# Fitting a minibinder to GlpP, swap by swap

Let's begin with a methionine, exposed on a helix with a lysine one turn away on either side. It belongs to our target, the glycerol-3-phosphate responsive antiterminator GlpP from Eubacteriales.

Here is the target sequence: MINFRRVLEENPVVAAVKNNDQLDKALETDVNVIFVLFGNILDIVSISKKISAHNKIGILHIDLVDGLTNREIALQYLKEKTSFNGIISTKPQTIRSAKKLGLIAIQRVFILDSLSFQGIQNHLVDECDAVEMLPGLLFKIIDQLSKTINKPLIVGGLISDKEDVMSALKSGATCISTTKEAIWYM

And here is our starting minibinder, 63 residues long: MSRFPNGYVPRRRMRFYFKLARDDKGNDDLSAEEMIAFFESIVPGYEPDDDFYEALEEFRRSR

That methionine is the target's Met166, between Lys162 and Lys170. Beside it lies a hydrophobic patch, and beyond that an acidic edge with Glu9, Glu10 and Asp30. Every structure and binding effect we discuss is predicted by computation, not measured. We compare each variant with the parent sequence, meaning the best design so far, and all swaps are in the binder.

## R12M/F16A

With R12M/F16A, predicted binding is sharply reduced. In the parent sequence, Arg12 hydrogen-bonds to the target's Asn11 and Asp30 backbone, while Phe16, also on the binder's first helix, covers the target's Pro12, Val13, Val165, Leu169 and Met186. Methionine cannot donate those bonds, and alanine lacks the ring. The variant cannot be placed reliably, and either loss could be responsible.

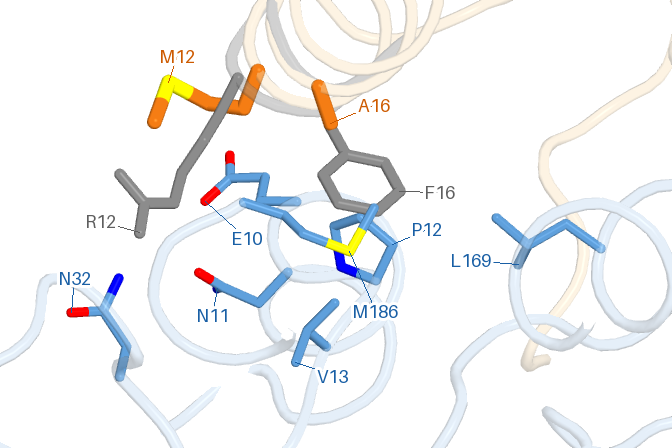
R12M/F16A is overlaid on the parent pose near target Asn11, Pro12 and Met186, with old side chains gray, new ones orange and target residues blue. These views use one predicted model apiece and draw its polar contacts as dashes; a bond that most other predictions lack is treated as absent in the text.

## S2T/F4R/R13F

S2T/F4R/R13F scores far below the parent sequence. The binder's Arg13 hydrogen-bonds to the target backbone at Leu8, Glu9 and Thr174, which a phenyl ring cannot do. That may be why no dependable complex emerges, though the binder's leading loop changes too, where it meets the target's Ser146, Gly172 and Glu9.

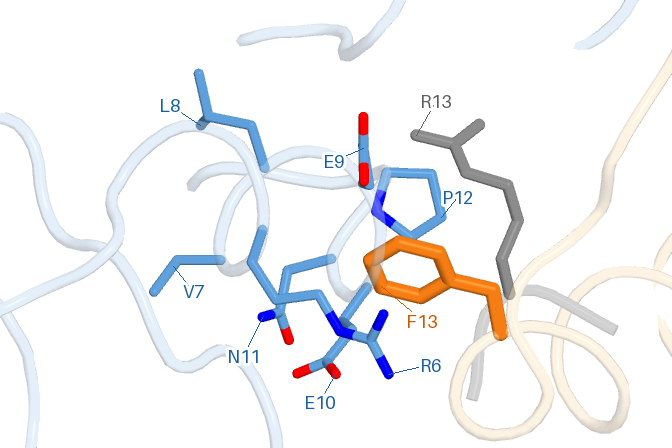
R13F is laid onto the parent pose beside target Leu8, Glu9 and Pro12.

## R3Q/R12N/F16I

R3Q/R12N/F16I leaves predicted binding about unchanged, so the parent sequence stays. Ile16 reaches only Pro12 of the target's patch. Meanwhile, the binder's Gln3 hydrogen-bonds to target Thr174, its Asn12 and Arg13 to the target's Glu10 backbone, and its Lys19 to the target's Met186 backbone. These gains may offset the missing ring and arginine contacts.

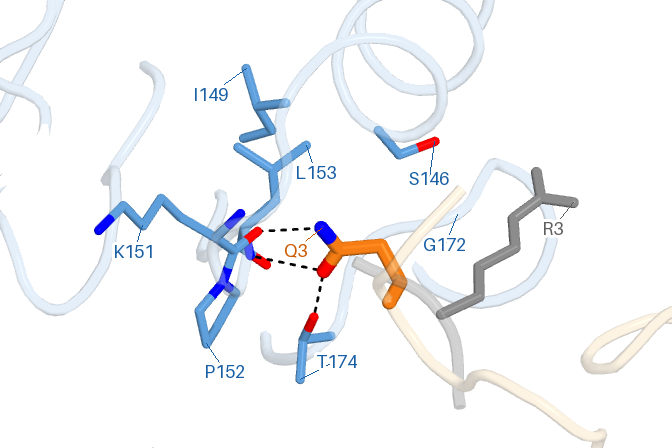
R3Q appears with target Ser146, Gly172 and Thr174.

## F4R/K19R/S41E

Next is F4R/K19R/S41E, which the calculation disfavors. The binder's Phe4 originally rests against target Glu9, whereas its Lys19 and Ser41 only graze target Met186 and Lys170, respectively. We might suspect the loss of the loop's aromatic ring, but without a trustworthy pose we cannot separate the swaps.

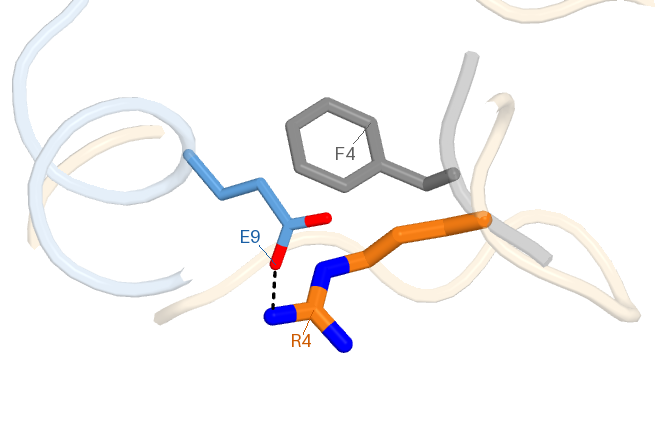
F4R is shown beside target Glu9.

## K19L/D24P

K19L/D24P scores level with the parent sequence and is not kept. Leu19 lies against the target's Met186, and the binder's Leu20 picks up target Lys162 and Val165. However, Pro24 gives up the contact with target Met166, and the binder's Arg12 loses its hydrogen bonds. It looks like an even trade.

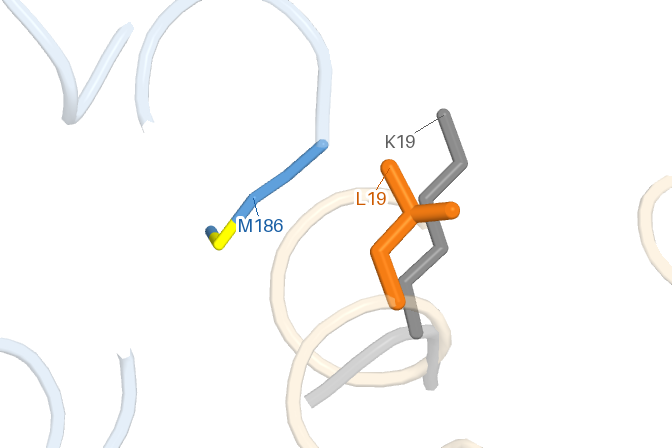
K19L is drawn with target Met186.

## R3K/R12E/Y17A

The R3K/R12E/Y17A variant is predicted to bind far worse. Its placement is uncertain, but Glu12 would bring a negative charge toward the target's Glu10 and Asp30, so repulsion is a reasonable guess. Changing Arg3 beside target Gly172, or removing Tyr17 near target Leu169, could also contribute.

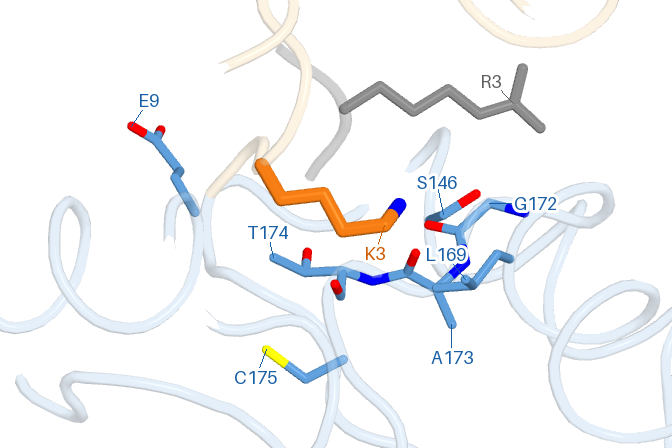
R3K is superimposed on the parent pose near target Gly172, Ala173 and Thr174.

## S2G/R13I/S41W

Predicted binding is reduced for S2G/R13I/S41W, and no convincing pose emerges. Isoleucine cannot reproduce the side-chain hydrogen bonds from Arg13 to the target backbone. Glycine may also loosen the binder's loop, and tryptophan adds bulk near target Lys170, so the cause remains open.

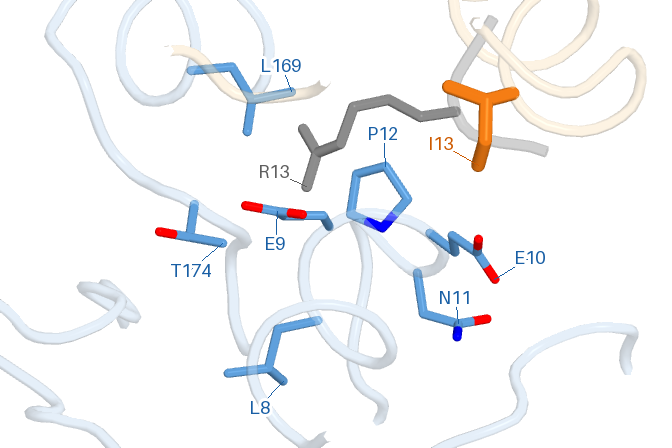
R13I is shown with target Leu8, Glu9 and Thr174.

## F4V/Y17F

F4V/Y17F scores below the parent sequence. Valine offers less surface than phenylalanine to lay against the target's Glu9, and binder position 17, which only brushes target Leu169, loses a hydroxyl. The lost ring seems the likelier cause, although the modelled complex is too uncertain to confirm it.

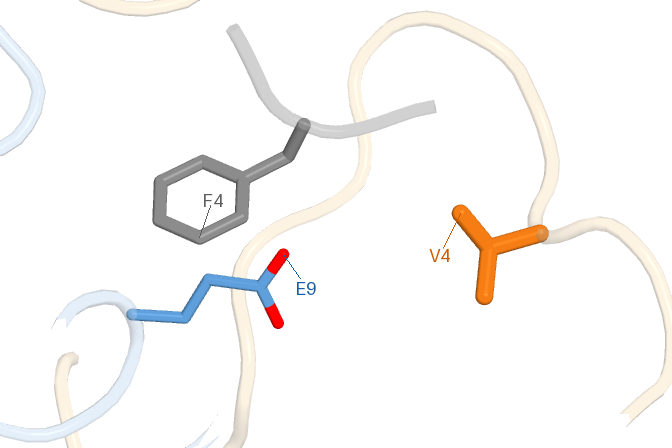
F4V is overlaid on the parent pose next to target Glu9.

## Y8D/L20V

With Y8D/L20V, the modelled interface improves, and this becomes our parent sequence. Where Leu20 touched the target's Met186, Val20 meets its Lys162 and Met166. The binder's Lys19 now lies against target Met186 and hydrogen-bonds to the backbone of neighboring Tyr185, though some packing elsewhere is lost.

In the loop, Tyr8 had no lasting contact, and Asp8 just reaches the target's Arg6, perhaps adding a weak charge attraction. We cannot credit either swap alone.

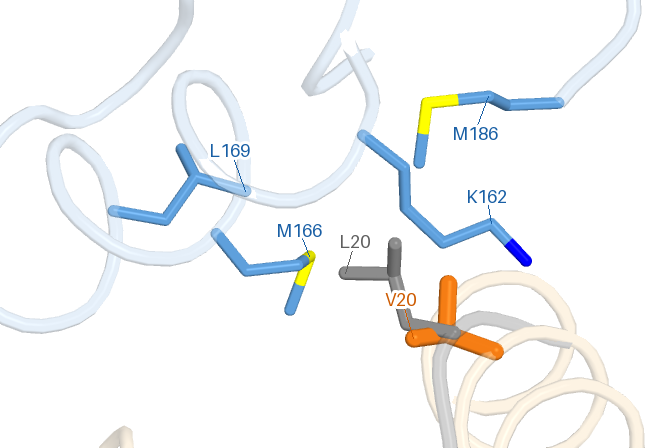
L20V appears among target Lys162, Met166 and Met186.

## D24L/K25L/I36T

D24L/K25L/I36T is strongly disfavored by the calculation, with no reliable placement. It removes the salt bridge that Asp24 now makes with target Lys162. Neither Lys25 nor Ile36 steadily touches the target, but replacing them could disturb the binder's own fold. The contacts cannot tell us which change matters.

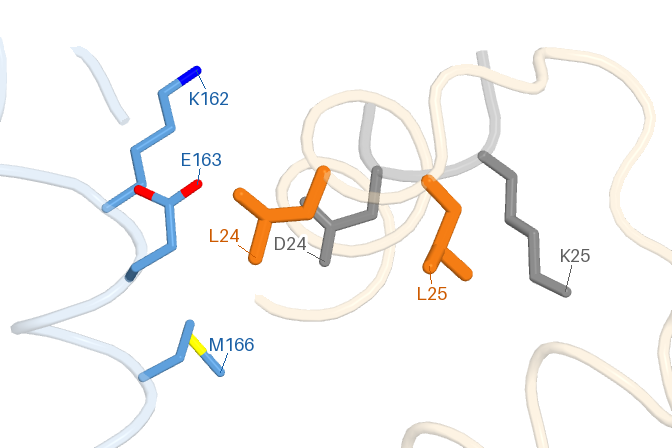
D24L/K25L is shown near target Lys162, Glu163 and Met166.

## V20L/D24L/S41E

For V20L/D24L/S41E, predicted binding is greatly improved, and we carry all three swaps forward. The restored Leu20 spans the target's Lys162, Met166 and Met186. Leu24 trades a salt bridge for packing against target Lys162, Glu163 and Met166. From the binder's second helix, Glu41 reaches farther than serine, lying against target Met166 and forming a salt bridge with Lys170.

Enclosing the methionine while pairing with a flanking lysine plausibly explains the gain. Notice that D24L and S41E each appeared earlier in a disfavored variant: a combination's outcome is no verdict on each member.

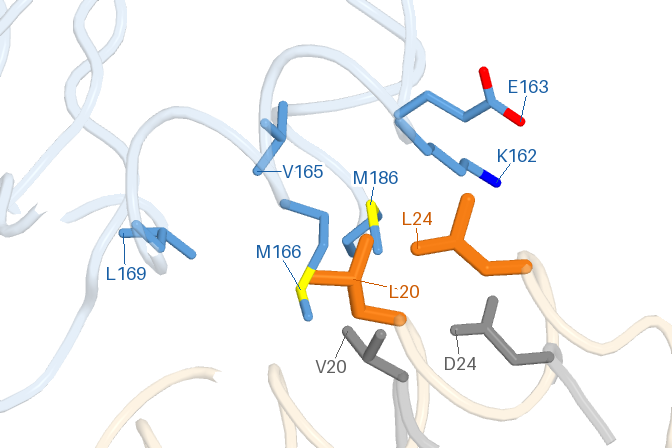
V20L/D24L is drawn with target Lys162, Glu163, Met166 and Met186.

## K19V/L24A

Under K19V/L24A, the modelled interface deteriorates markedly. Val19 still meets the target's Met186, but Ala24 scarcely reaches target Met166, and the binder's Glu41 and Ile42 lose that methionine too. This suggests that leucine's bulk supports the whole cluster, although K19V may share the cost.

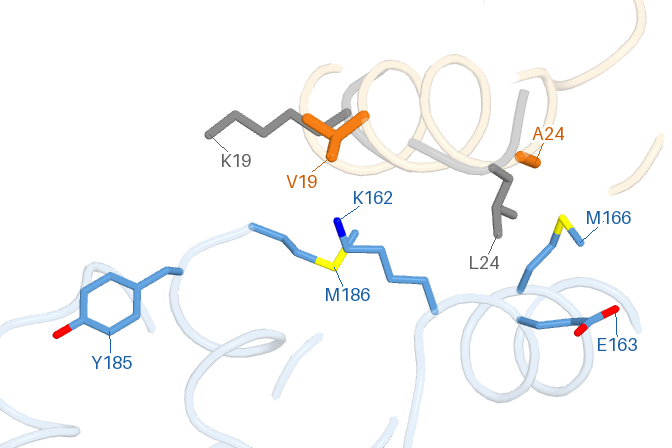
K19V/L24A appears with target Lys162, Met166 and Met186.

## R3W/F16N

R3W/F16N falls far below the parent sequence and yields no credible pose. Asn16 would put a polar amide on the target's hydrophobic patch, probably a poorer match than the isoleucine we saw earlier. Tryptophan also replaces Arg3, which by now lies along target Gly172 to Thr174 and hydrogen-bonds to the Ala173 backbone.

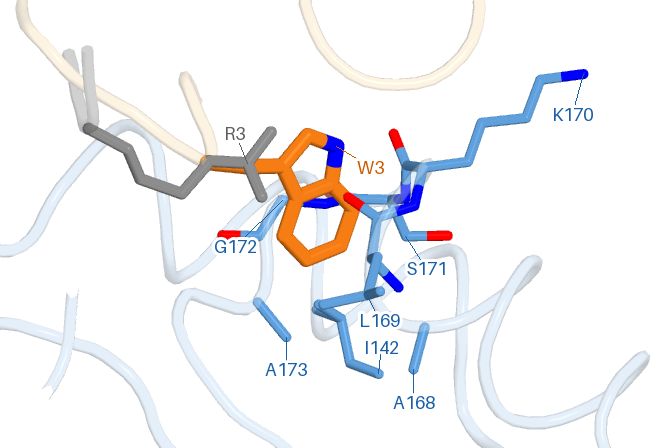
R3W is laid onto the parent pose near target Leu169, Gly172 and Ala173.

## R12A/D23N

R12A/D23N is predicted to bind worse. Ala12 still touches the target's Glu10, and Asn23 its Lys162, but the salt bridges from Arg12 to target Asp30 and from Asp23 to target Lys162 are gone. Since the packing survives, lost charge pairing at one or both sites is the likely cost.

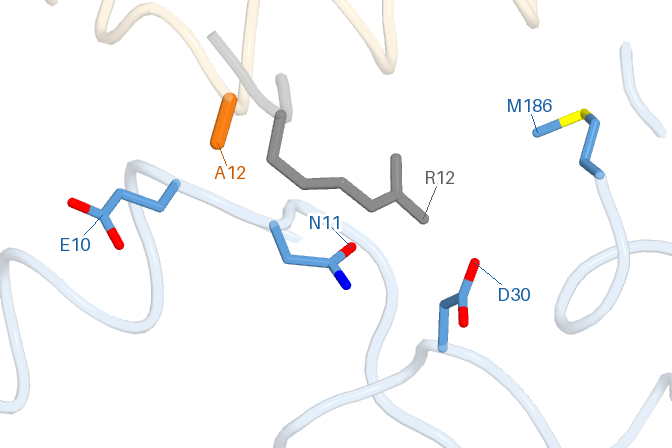
R12A is shown beside target Glu10, Asn11 and Asp30.

## Y17I/D23Y

With Y17I/D23Y, predicted binding is greatly reduced. Tyr23 stays against target Lys162 but has no charge to pair with it. Ile17 makes no lasting target contact, and the binder's Arg13 loses its bond to the target's Leu8 backbone. The missing salt bridge may contribute, but the contacts do not fully explain so large a drop.

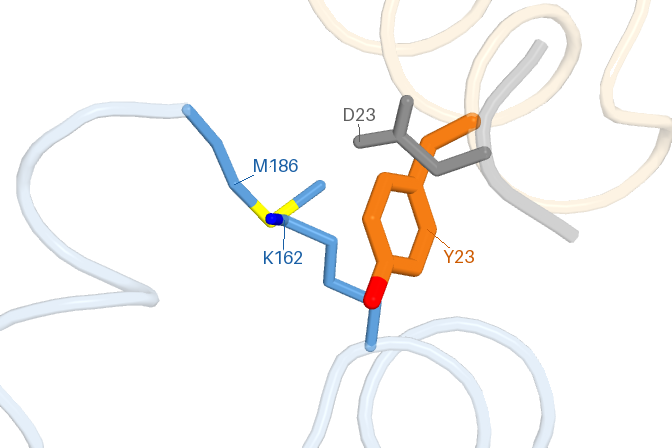
D23Y is drawn with target Lys162 and Met186.

## R12Q/R13Q

R12Q/R13Q is heavily disfavored, and the variant cannot be positioned with confidence. Glutamine can donate hydrogen bonds, but it is neutral and shorter than arginine. It cannot keep Arg12's salt bridge to target Asp30, and may fall short of the target backbone that Arg13 reaches. Polarity alone seems insufficient for this pair.

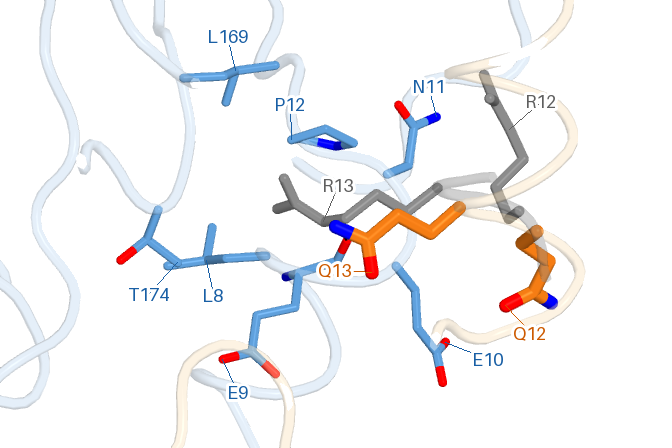
R12Q/R13Q appears near target Leu8, Glu9, Glu10 and Thr174.

## R3H/F38L

R3H/F38L scores below the parent sequence. His3 only skims the target, losing arginine's packing and its hydrogen bond to the target's Ala173 backbone. Leu38 keeps the contact that phenylalanine made with target Met166, so the contacts point toward position 3 without isolating it.

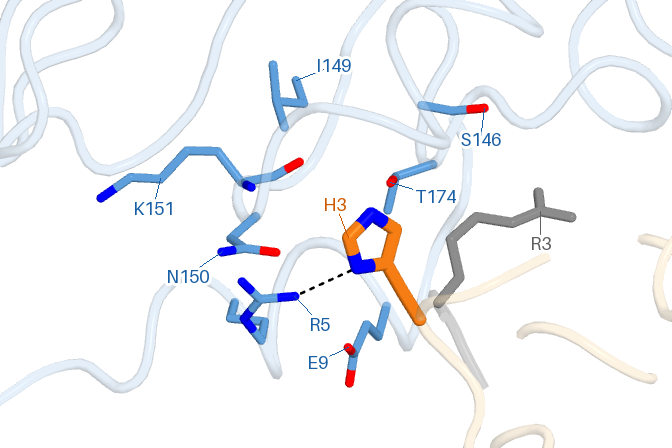
R3H is shown with target Glu9, Ser146 and Thr174.

## What GlpP asks of a binder

The best design overall comes from V20L/D24L/S41E. It differs from the start by Y8D/D24L/S41E and is predicted to bind far better, with a confidently modelled interface.

Here is its sequence: MSRFPNGDVPRRRMRFYFKLARDLKGNDDLSAEEMIAFFEEIVPGYEPDDDFYEALEEFRRSR

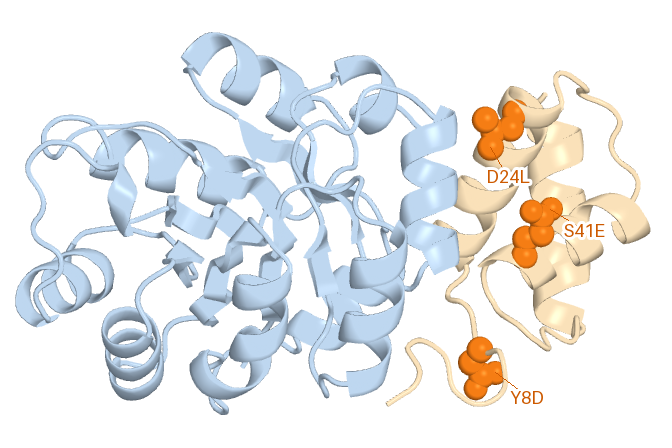
The whole final complex has the target in pale blue and the binder in pale orange, with the Y8D/D24L/S41E side chains as orange spheres.

So we return to our methionine. The predictions favor surrounding target Met166 with substantial nonpolar side chains, here the binder's Leu20, Leu24, Phe38 and Ile42. They also favor acids at binder positions 23 and 41, paired with target Lys162 and Lys170. The neighboring patch suits a large hydrophobic residue such as Phe16, with isoleucine tolerated in one combination.

Toward the acidic edge, the predictions favor binder arginines: Arg13 for hydrogen bonds to the target backbone, Arg12 for target Asp30, and Arg3 for the target's loop around Ala173. Positions 3 and 12 allow some latitude, since glutamine and asparagine there feature in a variant that scores level. The binder's Phe4 appears worth keeping against target Glu9.

On the same calculations, we would avoid replacing Arg13, putting a negative charge at 12, making 16 tiny or polar, removing the charge at 23, or trimming Leu24 to alanine. Each of these preferences is inferred from swaps made in combination.